Student: A tyrosine stands out among the helices of this site on the target, a Rap1a immunity protein domain-containing protein from Hyphomicrobiales. How does the starting 64-residue minibinder sit around it?

Target: MSGVPHANTIKKLAVAGALVLGINTAFASDNAGSPMTAGLVMEKMPLRERFSYVAGIVEGLAYARFRKDTAAKGGNDTSGMNCIYGWFYTDNTATMDTVEAAFRKYADRYPATLLAVLIKRKCGE

Starting binder: MKTFASQLTKKELKAYKEMQKAAAPLVAELDKNNIVAGDLDPDDPRLVAFRKKRDEFYHALFFN

Tutor: That is the target's Tyr89, and both binder helices rest against it. The binder's N-terminal loop lies by target Leu47 and Phe51, and its middle loop reaches target Thr78 and Asn82. No binder here has been made or tested; structures and outcomes alike are predictions. We'll call the best design so far the template.

Student: How does the D31K, N34G variant fare against the starting template?

Tutor: About equally, by prediction, so neither mutation is kept. In helix 1, Lys31 rests on target Asn82, which the aspartate only brushes. In the middle loop, Gly34 gives up a side-chain hydrogen bond to target Thr78, while its backbone bonds to both Thr78 and Asn76.

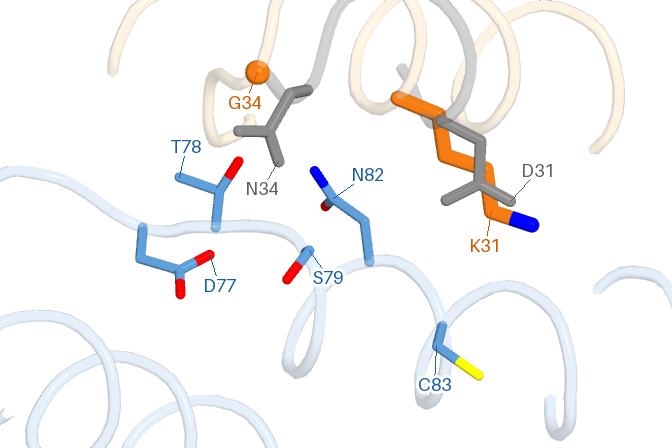
N34G and D31K near target Thr78, Asn82 and Cys83, with old side chains gray, new ones orange and target residues blue. Throughout, dashed lines are the polar contacts of just the one model drawn; the text goes by what most predictions agree on, which may be fewer bonds.

Student: If the template acquires A5T and E12F, which way does binding move?

Tutor: Downward, the predictions say, so the template stays. Ala5 touches target Thr93, and Glu12 in helix 1 forms a salt bridge with target Arg48, which phenylalanine cannot do. The variant has no reliable placement, so the cause is uncertain.

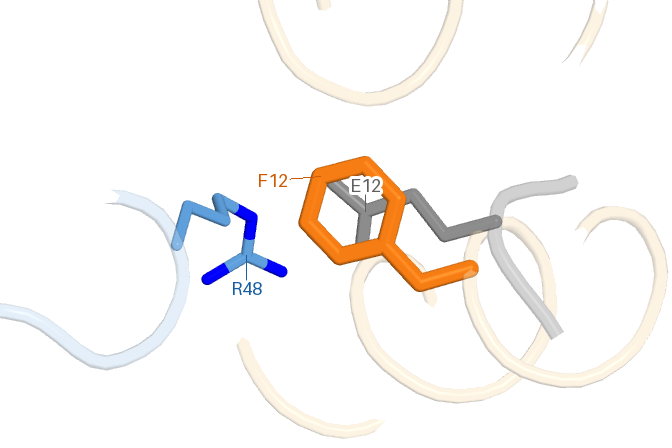
E12F beside target Arg48, with the variant laid onto the earlier design's pose.

Student: Is it true that Q20S, N34G and R54K leave binding unaffected?

Tutor: No, predicted binding rises sharply, and this becomes the template. In helix 1, Ser20 hydrogen-bonds to the target backbone at Tyr89 as well as Asn92. In helix 2, Lys54 forms a salt bridge with target Glu59 and a hydrogen bond to Tyr89, where arginine has no lasting contact. Gly34 repeats its backbone bonds, while binder Glu12 loses its salt bridge. No single mutation can take the credit.

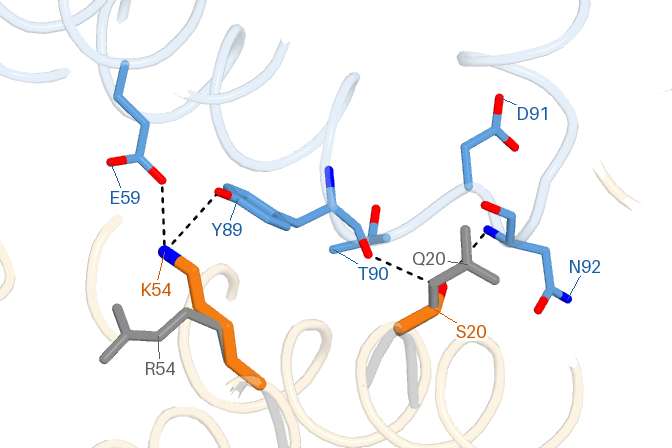
Q20S and R54K near target Glu59, Tyr89 and Asn92, with the old binder laid onto the new pose.

Student: Is the F4S variant worse at binding than the template?

Tutor: Yes, it is predicted to be far worse, and is dropped. In the N-terminal loop, Phe4 nestles among target residues including Leu47, Phe51 and Met96. Serine is probably too small and polar to cover that greasy patch, and the variant cannot be placed with confidence.

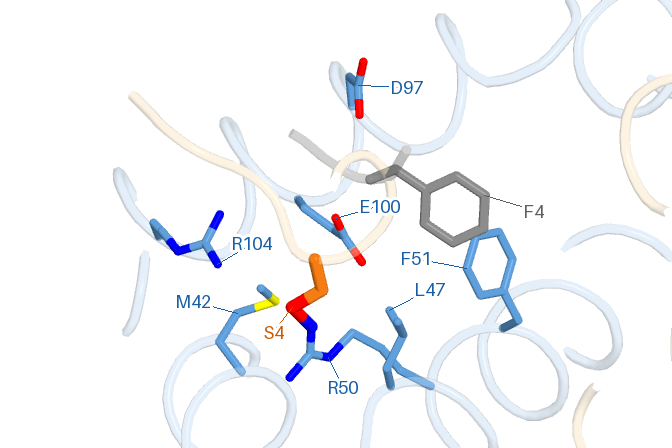
F4S among target Leu47, Phe51, Asp97 and Glu100.

Student: How does F62E fare?

Tutor: Better, by prediction, and it joins the template. Near the end of helix 2, Phe62 leans on target Arg48, whereas Glu62 forms a salt bridge with it. An opposite charge plausibly suits that arginine better than a ring does.

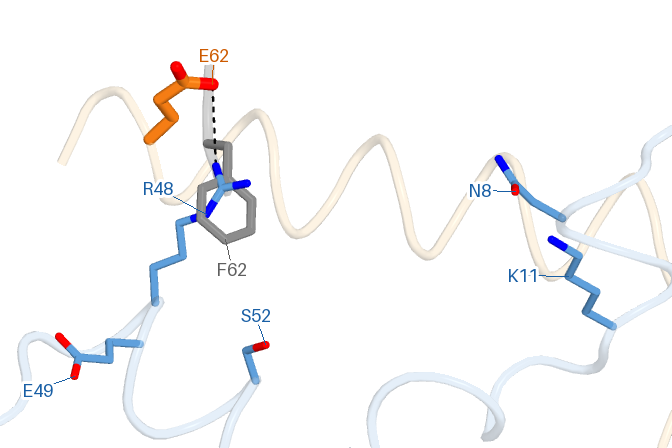
F62E near target Arg48, Glu49 and Ser52.

Student: Suppose the template acquires I35D. Where does binding go?

Tutor: Steeply downward in the prediction, so Ile35 stays. Either residue bonds to target Asn82 through its backbone, though binder Val27 loses its contact with target Tyr85. The contacts explain little; perhaps isoleucine helps shape the middle loop.

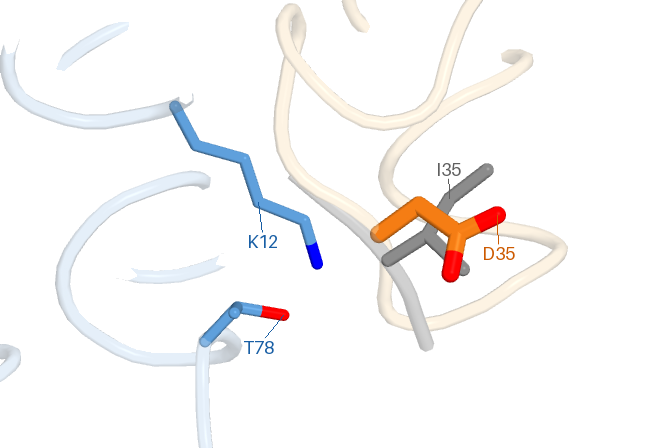
I35D with target Lys12 and Thr78.

Student: Would D31K alone leave binding unaffected?

Tutor: No, binding is expected to rise, and the template takes it. Lys31 lies against target Asn82, which Asp31 hardly reaches, and binder Met19 gains contact with target Phe51. The longer side chain may help, although it brings no net gain when paired with N34G in the starting design.

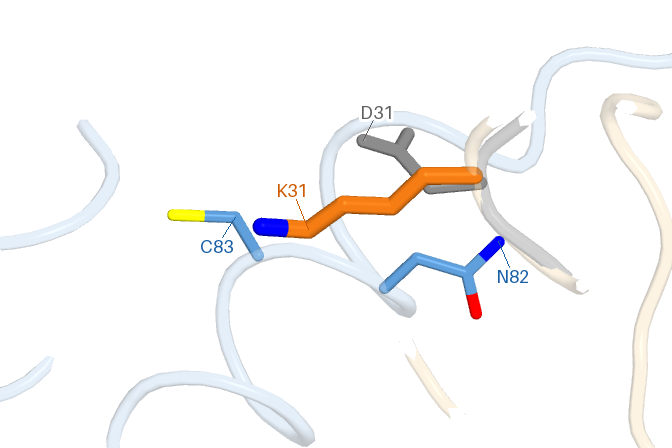
D31K beside target Asn82 and Cys83.

Student: Is the M19V, S20Y, E62I variant worse than the template?

Tutor: Yes, far worse by prediction, and it is set aside. In the template, Met19 touches target Phe51, Ser20 bonds to the target backbone, and Glu62 now only grazes target Arg48. Tyrosine may crowd the serine's spot, but without a dependable pose that is conjecture.

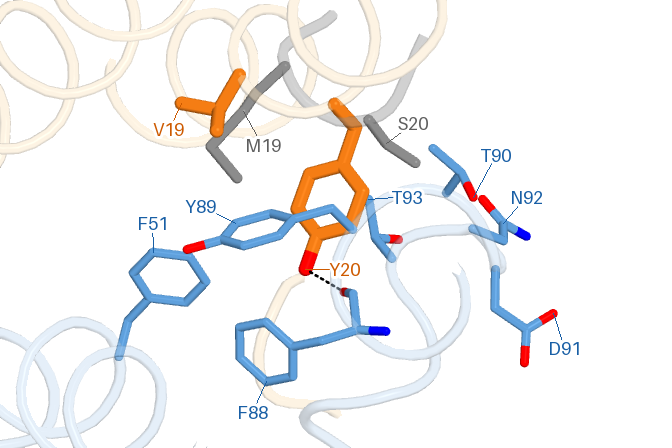
S20Y and M19V near target Phe51, Tyr89 and Asn92.

Student: How does V36P compare with the template?

Tutor: It is predicted to fare much worse, so Val36 remains. That middle-loop valine sits on target Thr78 and Met81; proline keeps Thr78 but trades Met81 for Phe66. Losing the methionine contact or constraining the loop could be responsible.

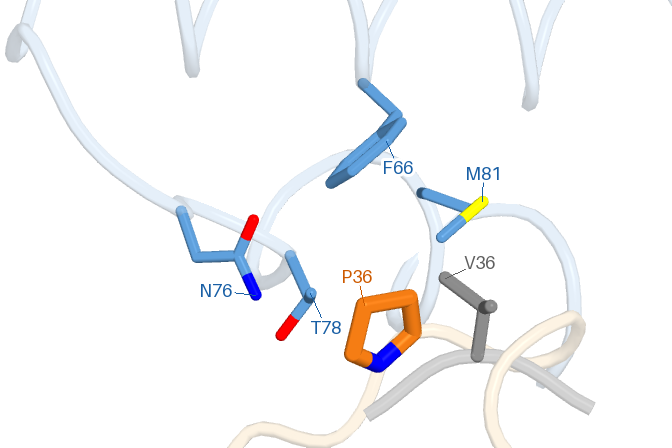
V36P among target Phe66, Thr78 and Met81.

Student: With Y16W and V36G added, which direction would binding move?

Tutor: Far downward, as computed, and neither is kept. In helix 1, Trp16 preserves the tyrosine's contacts and adds target Met96, but Gly36 nearly lets go of target Thr78 and Met81. That echoes V36P, although the tryptophan may share the blame.

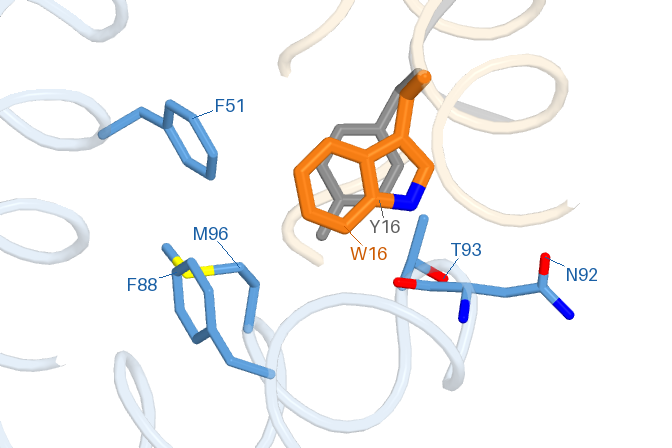
Y16W near target Phe51, Asn92, Thr93 and Met96.

Student: Is it true that A5N with I35H makes no difference?

Tutor: No, predicted binding drops heavily, and the template stands. Asn5 hydrogen-bonds to target Thr93 and Asp97, which alanine only skims, and His35 retains the backbone bond to target Asn82. Binder Tyr16, however, loses its bond to target Asn92. The cause is unclear, but added hydrogen bonds evidently guarantee nothing.

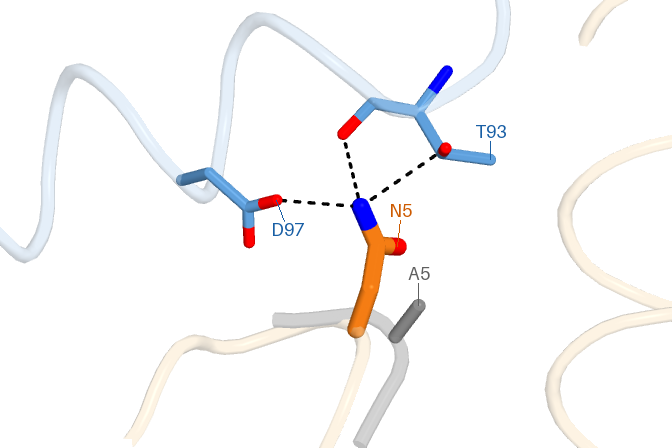
A5N beside target Thr93 and Asp97.

Student: Does S20E bind worse than the template?

Tutor: Yes, much worse in the prediction, so Ser20 stays. Glutamate keeps the bond to target Asn92's backbone, loses the one to Tyr89's, and brings a negative charge near target Asp91. Repulsion and extra length probably both hurt.

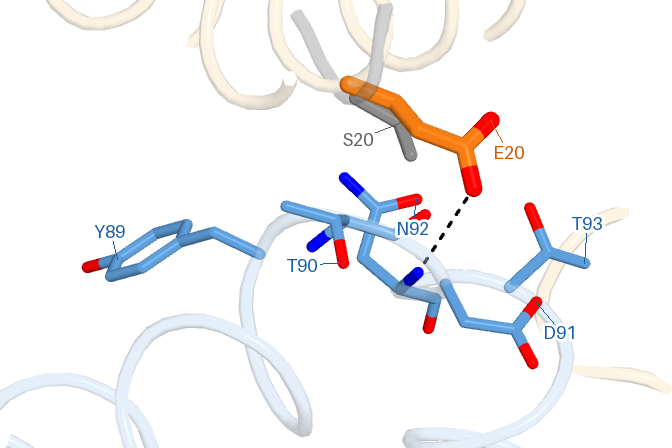
S20E near target Tyr89, Asp91 and Asn92.

Student: Could you describe how the L13V, A23E variant fares?

Tutor: Far worse, by prediction, and it is discarded. Both positions are in helix 1, where Leu13 scarcely meets target Thr93 and Ala23 sits against target Tyr89. A larger, charged residue may fit poorly beside that ring, but the variant's placement is uncertain and neither mutation is tried alone.

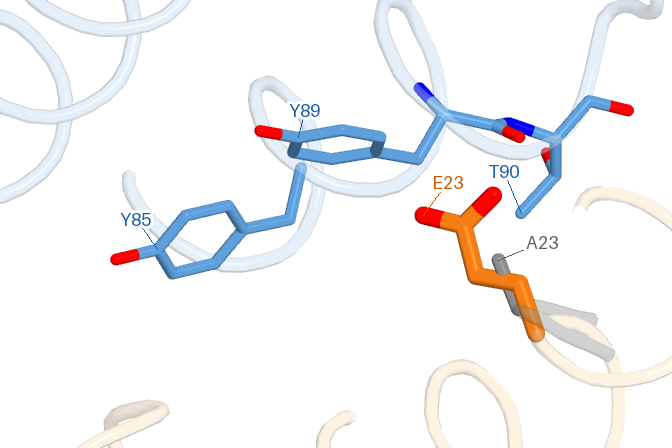
A23E near target Tyr85, Tyr89 and Thr90, with the variant laid onto the earlier design's pose.

Student: If the template takes S20Q and I35V, which way does binding move?

Tutor: Downward, as modelled, so it keeps neither. Gln20 bonds along the target backbone from Phe88 to Asn92, more widely than serine, and Val35 preserves the backbone bond to target Asn82. Binder Lys17 loses touch with target Asn92, but the contacts offer no clear explanation.

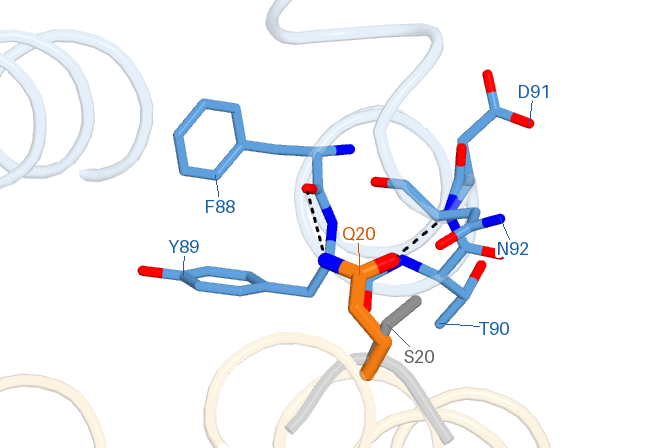
S20Q alongside target residues Phe88 through Asn92.

Student: Would K2D and I35Y leave binding as it is?

Tutor: No, a large drop is predicted, and the template is unchanged. Binder positions 2 and 35 still bond through their backbones to target Arg104 and Asn82, respectively. Those contacts don't account for the loss, though it fits the other replacements of Ile35.

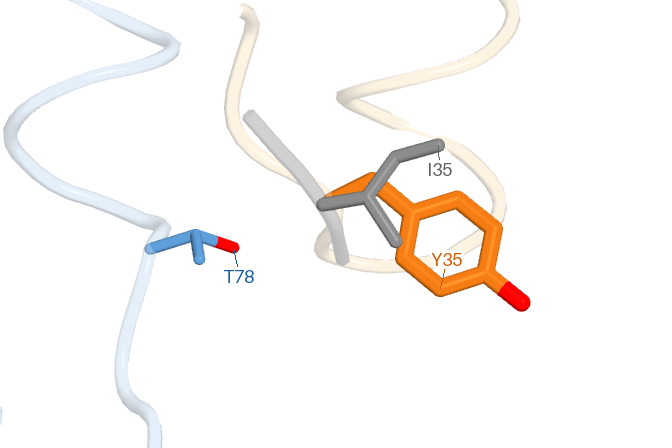
I35Y with target Thr78.

Student: Is the S20M variant worse at binding the target?

Tutor: Yes, it is computed to be far worse, and is not kept. Methionine lies against target Tyr89 and Asn92 but forfeits serine's hydrogen bonds to their backbone. This spot seems to prefer a small hydrogen-bonding group to hydrophobic bulk.

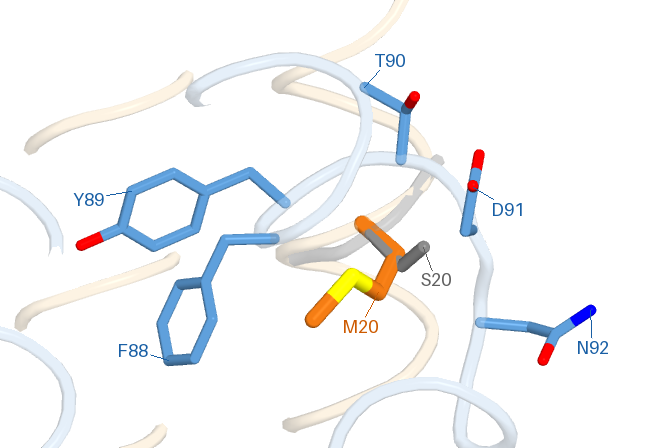
S20M near target Tyr89, Thr90 and Asn92.

Student: How does M19Q with F50K fare against the template?

Tutor: Much worse, the predictions say, so both are left behind. Binder Met19 covers target Phe51, and binder Phe50, in helix 2, meets target Tyr89. Polar replacements may suit those rings poorly or unsettle the binder's core, but there is no trustworthy pose to check.

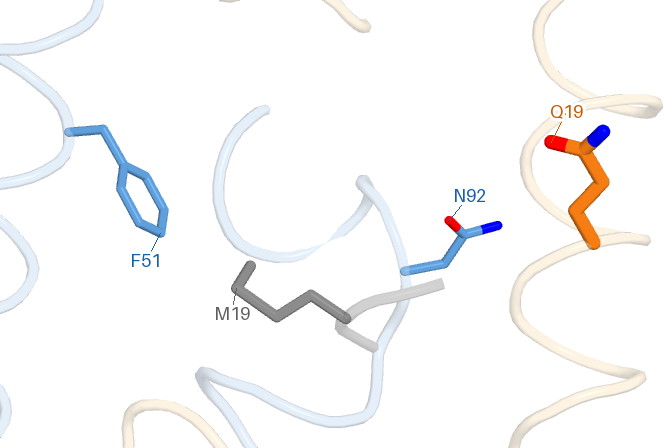
M19Q near target Phe51 and Asn92, with the variant laid onto the earlier design's pose.

Student: Suppose the template acquires V27K and K31Y. Which way does binding go?

Tutor: Sharply downward, by prediction, and the template holds. In helix 1, Val27 fits against target Tyr85, Gly86 and Thr90, and Lys31 against target Asn82. A long, charged side chain may not fit the valine's place, though the variant's position is unresolved and either mutation could matter.

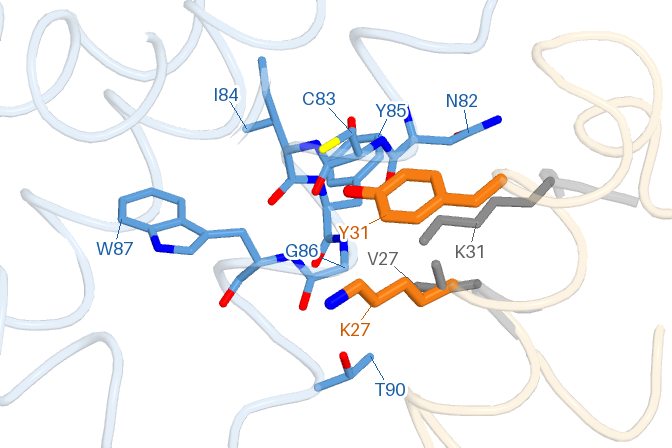
V27K and K31Y near target Asn82, Tyr85, Gly86 and Thr90, with the variant laid onto the earlier design's pose.

Student: Is it true that M1G and Y16V leave binding unaffected?

Tutor: No, predicted binding rises, and both enter the template. Neither residue at position 1 has a stable target contact. Val16 still touches target Asn92 and Thr93, but gives up Phe51 and the hydrogen bond to Asn92. Meanwhile binder Met19 shifts from target Phe51 to Asn92, and binder Ser20 and Ala23 gain target Thr90. The smaller side chain may let helix 1 settle closer, though its effect is not isolated.

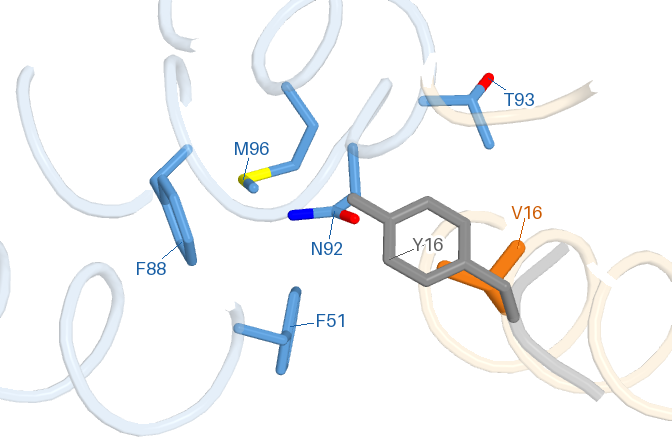
Y16V near target Phe51, Asn92 and Thr93.

Student: Which design is best overall?

Tutor: This latest template, predicted to bind far better than the start, with a confidently modelled interface. It carries M1G, Y16V, Q20S, D31K, N34G, R54K and F62E.

Final binder: GKTFASQLTKKELKAVKEMSKAAAPLVAELKKNGIVAGDLDPDDPRLVAFRKKKDEFYHALEFN

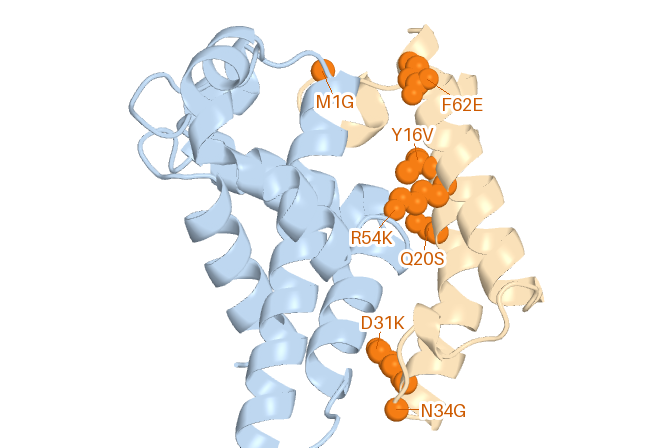
The whole final complex, with the target pale blue, the binder pale orange and side chains that differ from the start as orange spheres.

Student: So what does this target want from a binder?

Tutor: The predictions favor a large hydrophobic residue, Phe4, on the target's Leu47, Phe51 and Met96 patch, with binder Phe57, Tyr58 and Leu61 also covering Phe51. Along target Gly86 to Thr93, they favor compact binder side chains: Val16, Ala23, Val27 and especially Ser20, which bonds to the target backbone. Binder Met19 and Phe50 give target Tyr89 nonpolar neighbors.

They also favor Lys31 against target Asn82, and complementary charges: Lys54 by target Glu59, and Glu62 near target Arg48. Support for Lys54 comes only from a combined variant, and the Glu62 salt bridge does not persist in the final structure. In the middle loop, the favored design has Gly34 and Ile35 making backbone bonds, with Val36 on target Thr78 and Met81.

The predictions argue against serine at position 4, longer side chains at 20, and replacing Ile35 or Val36, even when backbone bonds survive. Less certainly, since those mutations come in pairs, they discourage charges at binder positions 23, 27 and 50.